User: The target is a leucine-rich repeat protein from Sphingobacterium spiritivorum.

Target sequence: MQDLLKMKDNIVQLKLGHTAISDKALSEIAKLPVLMKLHLEHTAITNEGLKHIKNHKKLSYINLYKTKVSDEGLSYLQHIPTLEQIYVYQTGVTPAGIDKVRQSLSKSHLDTGNYQLPFLATDTTRYQ

Starting binder: MPDRYLMTVIVYDPKNDLYYVIDVYEDPDGGVFYKVYVVDKDGNVIESYDGVDDFDDFLFSLLQ

The predicted pose of the binder on its target:
Amino acid sequence: MQDLLKMKDNIVQLKLGHTAISDKALSEIAKLPVLMKLHLEHTAITNEGLKHIKNHKKLSYINLYKTKVSDEGLSYLQHIPTLEQIYVYQTGVTPAGIDKVRQSLSKSHLDTGNYQLPFLATDTTRYQ
Amino acid sequence: MPDRYLMTVIVYDPKNDLYYVIDVYEDPDGGVFYKVYVVDKDGNVIESYDGVDDFDDFLFSLLQ
């Protein structure tokens, strides 16, 4: 990994769970053009952080387990057509908020439950 | 003092169809180092190695 500028253009997954990451960092994360999977469980991110990523074009997975997000934050994700999995267990998100996002992403196979990711070779959740 | 896990970054190399799975750690002296796994499209780890200082500017921006 010797070319940091080219690396950012090719980052497909970030595992940031249990970190002190803030809403500010999400503005930089939003600039990652091919980011597909974003893990934010057990962080202090809020609805304002999710606002930064609302225009992302490739994001397919986001884990928000035990964050301060609510239906407002989830509503920012309704415009990301690639989303397939949003984990919101132990957040302020309600079934009504989930239903609104699901209606907006009707062509996706949206999963909002307490689903654990499959252990793919590119998935290092076992280190968390 | 053991090393502290910080984060994981996964980079896709479209030219070779390979994934670089980068586990980022902090040693007790505050130095940052990486454990890198090179993974093919089928999930096989074909190579692994350690690295230092290759990702600091971006990582620094996320951790600040």
């Amino acid at each position: 990994m010797q070319d940091l500028l080219k690396m950012k253009d090719n980052i497909v997954q970030l595992k940031l769970g249990h970190t002190a990451i803030s809403d500010k960092a999400l503005s930089e994360i939003a600039k990652l053009p091919v980011l597909m999977k974003l893990h934010l469980e057990h962080t202090a991110i809020t609805n304002e952080g999710l606002k930064h990523i609302k225009n992302h074009k490739k994001l397919s997975y986001i884990n928000l387990y035990k964050t301060k997000v609510s239906d407002e934050g989830l509503s920012y994700l309704q415009h990301i057509p690639t989303l397939e999995q949003i984990y919101v267990y132990q957040t302020g998100v309600t079934p009504a908020g989930i239903d609104k996002v699901r209606q907006s992403l009707s062509k996706s196979h949206l999963d909002t439950g307490n689903y654990q990711l499959p252990f793919l070779a590119t998935d290092t959740t076992r280190y968390q | 003092m053991p090393d502290r896990y910080l984060m994981t970054v996964i980079v896709y190399d479209p030219k070779n169809d390979l994934y670089y799975v980068i586990d980022v750690y902090e040693d007790p002296d505050g130095g940052v180092f990486y454990k890198v796994y090179v993974v093919d499209k089928d999930g096989n780890v074909i190579e692994s190695y350690d690295g230092v200082d290759d990702f600091d500017d971006f990582l620094f921006s996320l951790l600040q």

Advisor: All structures and binding effects discussed here come from computation rather than measurement.

User: Trial 1 puts P14Y, Y37V and G43L into the starting binder, our template. Loop residue Pro14 grazes target Asn10, while Tyr37 in strand 3 and loop residue Gly43 make no lasting contact. What happens?

Advisor: Computed binding goes down sharply. The binder shifts, and Tyr14 still only grazes target Asn10. The contacts don't explain the drop; replacing proline, glycine and an aromatic residue may strain the binder's own fold.

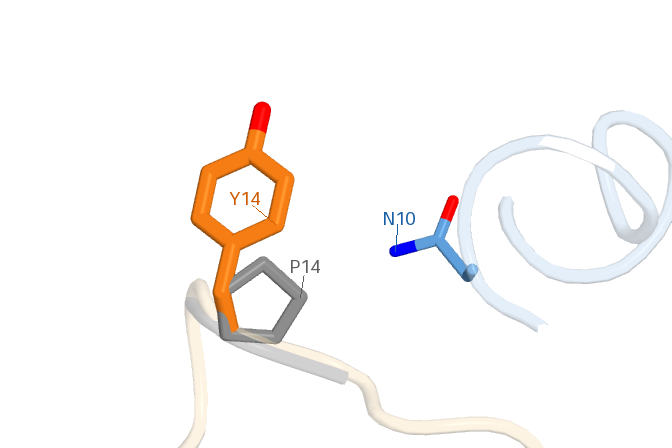
P14Y beside target Asn10, with the old side chain gray, the new one orange and target residues blue. The close-ups each come from a single predicted structure, whose polar contacts are dashed; a bond that most other predictions lack is treated as absent in the text.

User: Trial 2 combines M7Y, P14Y, G43V and L62A. Besides the same loop positions, it changes Met7 in strand 1, which rests on target Leu16, and Leu62 in the helix, which meets target Ile29.

Advisor: This variant is expected to be a much weaker binder. Tyr7 reaches target Met1, Leu4 and Leu16, but the helix loses target Lys8, Ile29 and Leu32 as the binder moves. The loop mutations or the shortened helix side chain could be responsible.

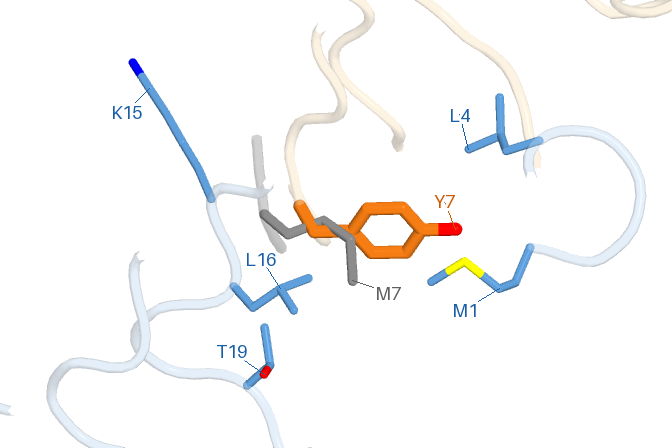
M7Y near target Met1, Leu4 and Leu16.

User: What about trial 3, with V9A, Y19N, Y25K and F55L? Val9 in strand 1 sits against target Ile11 and Leu14, and Tyr19 in strand 2 against target Val12. Binder Tyr25 and Phe55 have no stable partners.

Advisor: It underperforms in silico. In a shifted pose, Ala9 meets target Leu4 instead, and Asn19 hardly reaches target Val12. Thinner hydrophobic packing probably outweighs Leu55's new contact with target Leu4 and Met7.

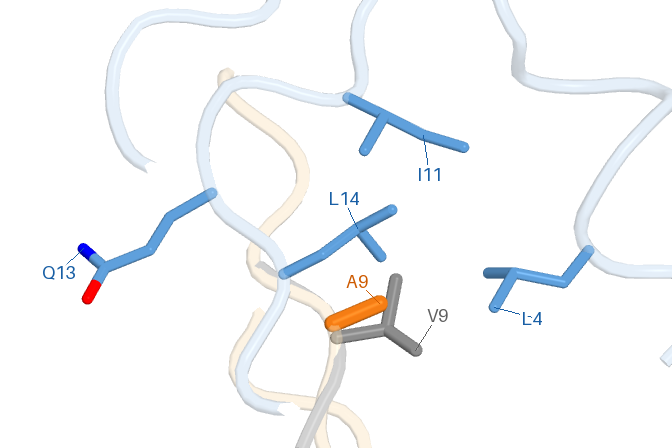
V9A among target Leu4, Ile11 and Leu14.

User: Trial 4 repeats V9A with V11F and L62V. Val11 in strand 1 touches target Asn10, and Leu62 touches target Ile29.

Advisor: Computed binding goes far down. Phe11 spreads over target Leu4, Met7, Asn10 and Ile11, but Ala9 makes only glancing contacts and Val62 disengages. Bulk at position 11 apparently cannot replace the packing lost elsewhere.

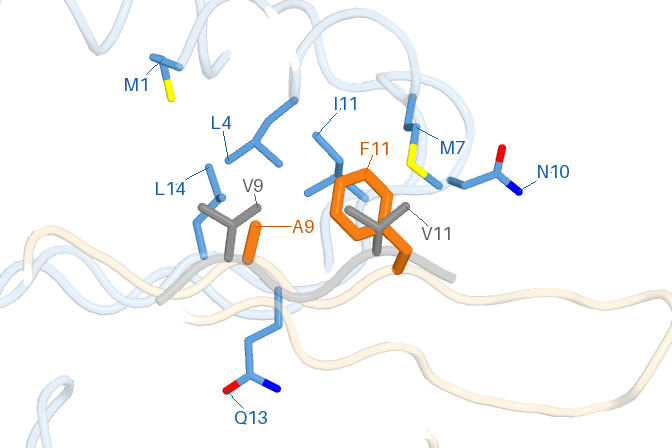
V11F and V9A with target Leu4, Met7, Asn10, Ile11 and Leu14.

User: Trial 5 makes M7Y, D13N and D56L. Binder Met7 lies on target Leu16, while Asp13 in strand 1 and Asp56 in the helix have no consistent contact.

Advisor: It outperforms the template in silico and replaces it, so all three mutations carry forward. Tyr7 keeps target Leu16, lies against target Met1 and hydrogen-bonds to that residue's backbone. Leu56 finds target Leu4, as do binder Val9 and Ile22, while the helix leaves target Lys8, Ile29 and Leu32. Better coverage of the target's hydrophobic N-terminal end may explain the gain, though no mutation is isolated.

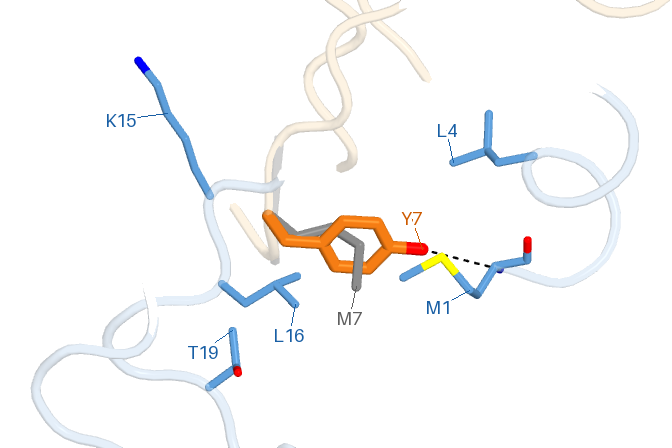
M7Y with target Met1, Leu4 and Leu16.

User: Trial 6 tries I10Y, Y12T and L63Y. Ile10 pairs its backbone with target Val12 and Gln13 and leans on both. Tyr12 bonds to target Asn10 and touches target Val12, and helix residue Leu63 meets target Met7 and Asn10.

Advisor: A weaker binder is expected. Tyr10 and Thr12 add hydrogen bonds to target Lys15 and Asn10, respectively, but positions 10 and 19 stop covering target Val12. Those polar bonds may be poor compensation for hydrophobic cover.

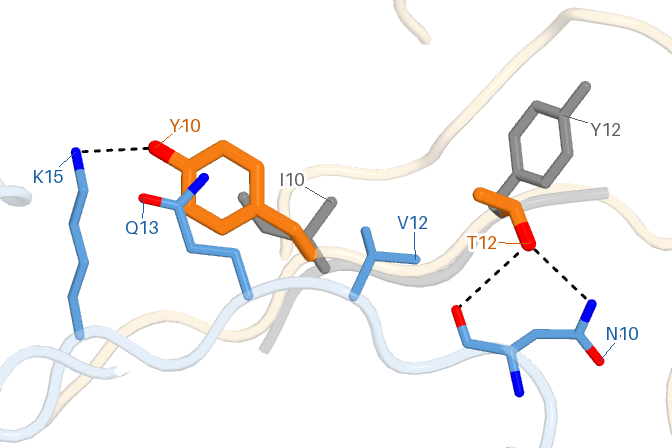
I10Y and Y12T by target Asn10, Val12, Gln13 and Lys15, with the old binder overlaid on the new pose.

User: Trial 7 is L6M, Y7I and L56M. Leu6 in strand 1 brushes target Thr19, Tyr7 holds target Met1 and Leu16, and Leu56 touches target Leu4.

Advisor: Computed binding goes down. Met6 still brushes target Thr19, and Met56 reaches target Asp3, Leu4 and Met7. Ile7 keeps only target Leu16, so losing tyrosine's reach and hydrogen bond is a plausible cause.

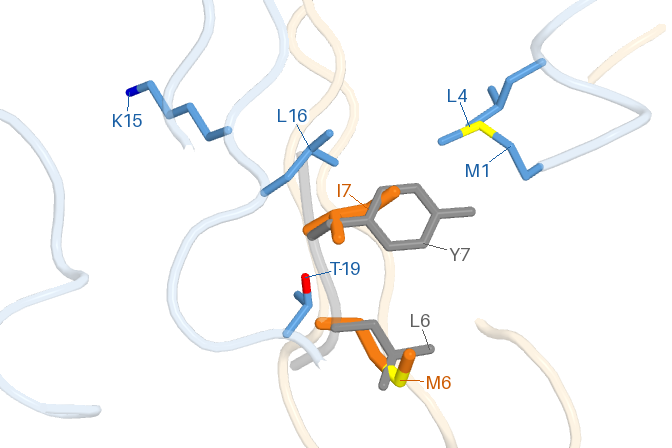
Y7I and L6M near target Met1, Leu16 and Thr19.

User: How do Y7P, I10L and I22V fare in trial 8? Tyr7 bonds to target Met1, Ile10 pairs with target Val12 and Gln13, and Ile22 in strand 2 contacts target Leu4.

Advisor: The variant underperforms badly in silico. No reliable binding arrangement emerges, so its contacts are unknown. Proline lacks a backbone NH and fits strands poorly, so it may disrupt the pairing strand.

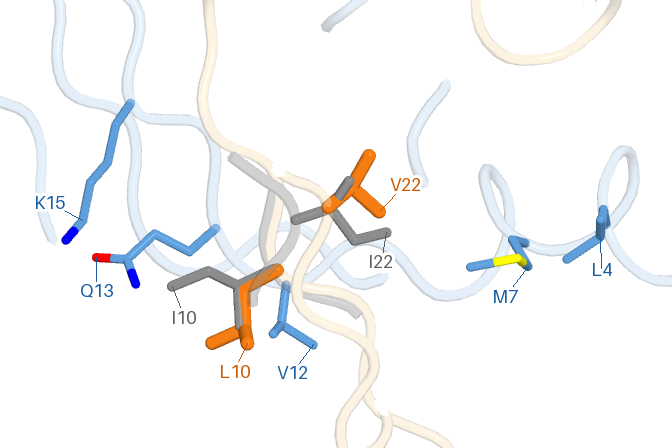
I10L and I22V with target Leu4, Val12 and Gln13.

User: Trial 9 brings L6F, L59K, F60Y and L63M. Leu6 skims target Thr19. Helix residues Leu59, Phe60 and Leu63 surround target Met7, with Phe60 also on target Lys6 and Leu63 on target Asn10.

Advisor: This is expected to be a weaker binder. The pose moves, with Phe6 settling on target Thr19 and Lys59 retaining target Met7, but Tyr60 and Met63 lose their hold. A more polar helix face probably suits that methionine less well.

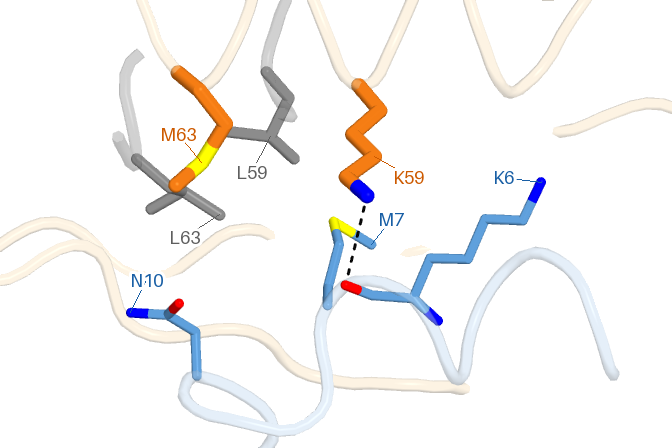
L59K and L63M near target Lys6, Met7 and Asn10, with the old binder overlaid on the new pose.

User: Trial 10 uses Y7F, I10T and V11L. Tyr7 bonds to target Met1, Ile10 covers target Val12 and Gln13, and Val11 touches target Met7 and Asn10.

Advisor: In silico, it underperforms the template. Leu11 adds target Ile11 and Thr10 hydrogen-bonds to target Gln13, while Phe7 keeps its packing but cannot bond to target Met1. The missing hydroxyl, or polarity beside target Val12, may be the cost.

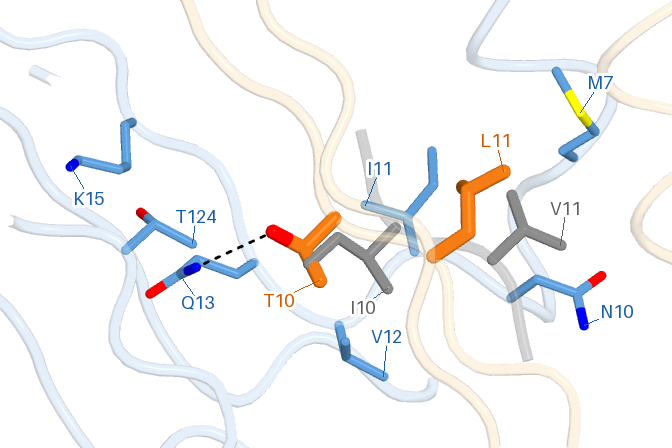
I10T and V11L with target Met7, Asn10, Ile11, Val12 and Gln13.

User: Trial 11 introduces Y7R, I10R, V24Y and L56W. Tyr7 covers target Met1 and Leu16, and Ile10 target Val12 and Gln13. Leu56 rests on target Leu4, which Val24 in strand 2 just reaches.

Advisor: Computed binding goes down steeply, and the binder cannot be placed with confidence. Charges at hydrophobic sites and crowding near target Leu4 are both possible causes.

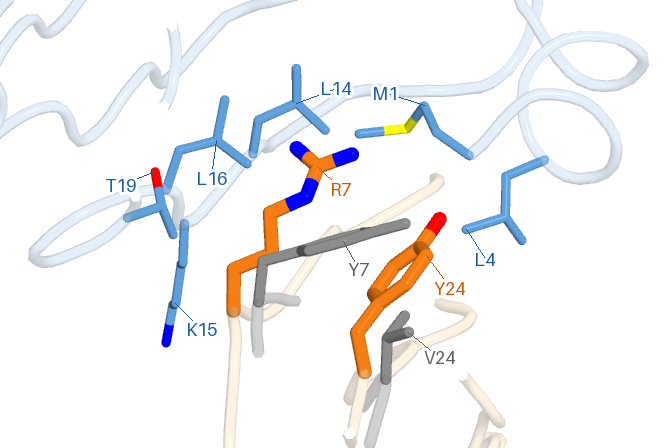
Y7R and V24Y near target Met1, Leu4 and Leu16, with the variant overlaid on the template's pose.

User: And trial 12, with Y5Q, T8S and L59Q? In strand 1, Tyr5 grazes target Lys15, while Thr8 lies against it and pairs with its backbone. Leu59 touches target Met7.

Advisor: The result is expected to be a weaker binder. Gln5 disengages, though Ser8 preserves the pairing. Gln59 stays on target Met7, but binder Phe60 leaves it, and binder Asp57 loses a salt bridge to target Lys6. Poorer burial of the methionine may contribute.

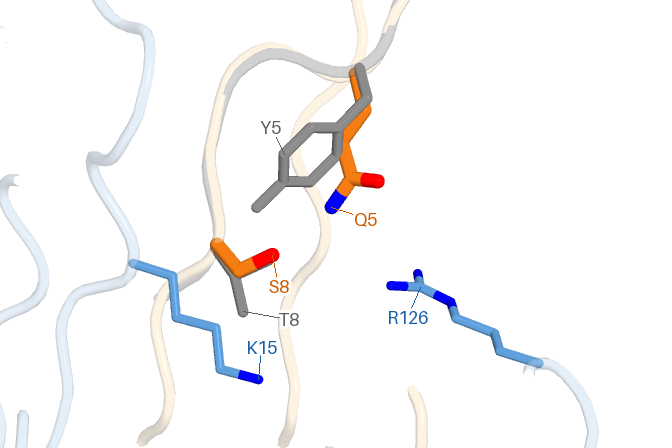
T8S and Y5Q by target Lys15 and Arg126, with the old binder overlaid on the new pose.

User: Trial 13 makes I10F, Y12N and I22F. Ile10 and Tyr12 flank target Val12, and Ile22 meets target Leu4.

Advisor: It underperforms by a wide margin in silico. Backbone pairing survives and Asn12 still touches target Val12, but the Phe10 side chain trades that valine for target Lys15. Phe22 and binder Leu56 both lose target Leu4. The rings may fit poorly where isoleucines sat.

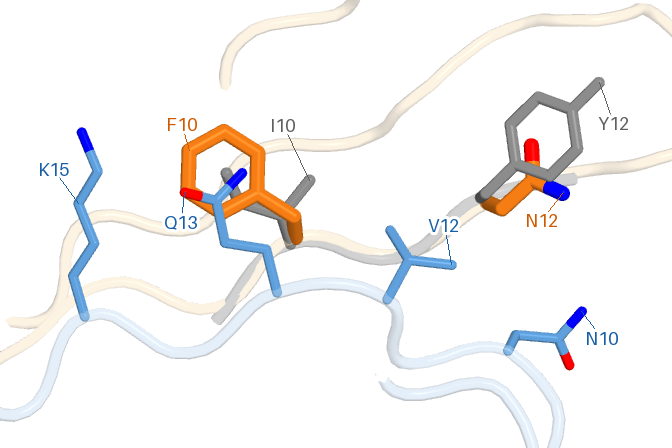
I10F and Y12N with target Asn10, Val12, Gln13 and Lys15.

User: Trial 14 combines V11L, Y25M, E47G and L63F. Val11 and Leu63 both touch target Met7 and Asn10. Tyr25 in strand 2 and Glu47 in strand 4 make no lasting contact.

Advisor: Computed binding goes up, and this variant becomes the template. Leu11 extends to target Ile11, Phe63 keeps target Met7 and Asn10, and binder Leu56 moves from target Leu4 to Lys6. Larger hydrophobic groups may fill the space around the methionine better, even as the Asp57 salt bridge disappears. V11L also appears in trial 10, however, so it does not guarantee a gain.

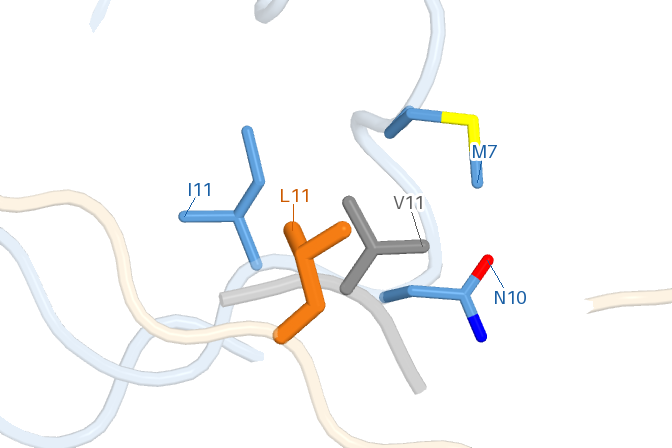
V11L beside target Met7, Asn10 and Ile11.

User: Trial 15 tries Y19N, V39A and F55L. Tyr19 lies on target Val12, Val39 in strand 3 has no stable partner, and helix residue Phe55 skims target Leu4.

Advisor: It underperforms the new template in silico. Leu55 sits more firmly on target Leu4, but Asn19 scarcely reaches target Val12. As in trial 3, uncovering that valine is a likely cost, and Ala39 might also loosen the fold.

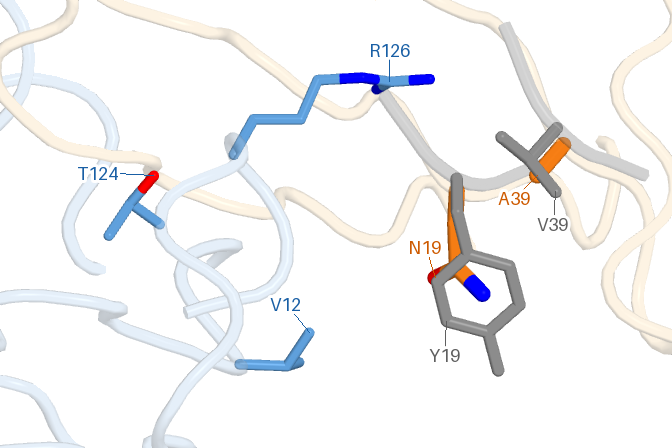
Y19N and V39A with target Val12, Thr124 and Arg126.

User: Trial 16 is I10T, D57A and L59Y. Ile10 covers target Val12 and Gln13, helix residue Asp57 now has no regular contact, and Leu59 meets target Met7.

Advisor: Here computed binding goes down. Thr10 hydrogen-bonds to target Gln13 and Tyr59 to target Asn10, but binder Phe60 and Phe63 give way to Phe55 and Leu56 on target Met7. The added bonds seem not to repay the altered packing.

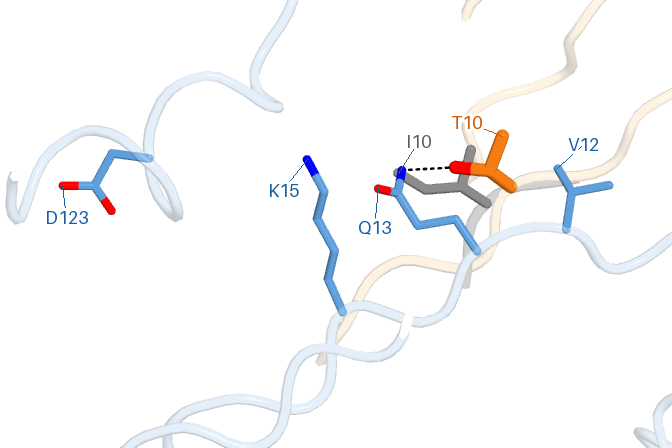
I10T near target Val12, Gln13 and Lys15.

User: Trial 17 makes L6V, Y12R, Y19N and F63Y. Leu6 brushes target Thr19, Tyr12 and Tyr19 share target Val12, and Phe63 touches target Met7 and Asn10.

Advisor: A far weaker binder is expected. Val6, Arg12 and Tyr63 keep their predecessors' contacts, while Asn19 loses target Val12. Removing both aromatic rings from that valine may explain the size of the drop.

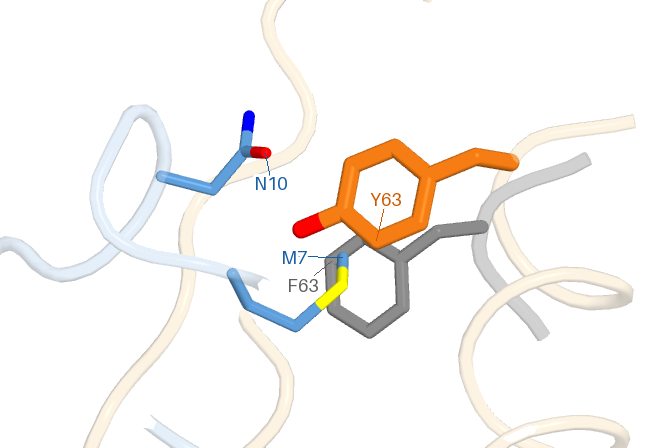
F63Y beside target Met7 and Asn10.

User: Which design is best overall, and what does this target want?

Advisor: The trial 14 design, which is expected to be a much stronger binder than the start. It carries M7Y, V11L, D13N, Y25M, E47G, D56L and L63F, and its interface is predicted with confidence.

Final binder: MPDRYLYTVILYNPKNDLYYVIDVMEDPDGGVFYKVYVVDKDGNVIGSYDGVDDFLDFLFSLFQ

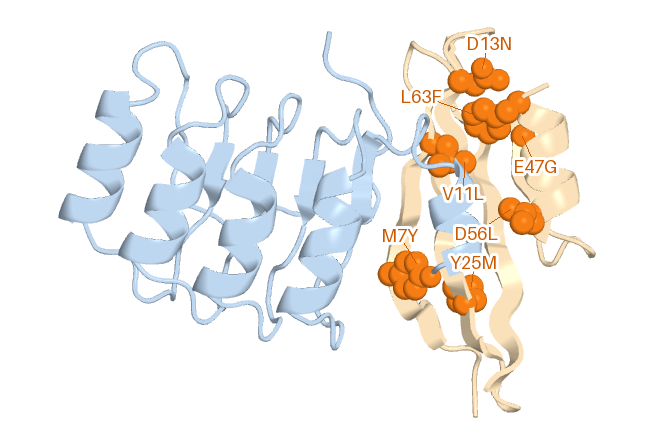
The final complex, with the target pale blue, the binder pale orange and side chains that differ from the start as orange spheres.

The predictions favor a binder strand whose positions 8, 10 and 12 pair with the target's backbone between Asn10 and Lys15, supported by hydrophobic packing. They prefer Tyr7 for reaching target Met1 and Leu16 with a hydrogen-bonding ring, aliphatic Val9 and Leu11 against target Ile11, and Ile10, Tyr12 and Tyr19 around target Val12. On the helix, they favor Leu56 beside target Asp3 and Lys6, and nonpolar Leu59, Phe60 and Phe63 around target Met7.

Because the mutations come in groups, each preference is an inference. With that caveat, the predictions argue against shrinking binder positions 9 or 19, putting proline or arginine in the pairing strand, placing rings at 10 or 22, replacing loop residues Pro14 and Gly43, and trading hydrophobic cover for extra side-chain hydrogen bonds.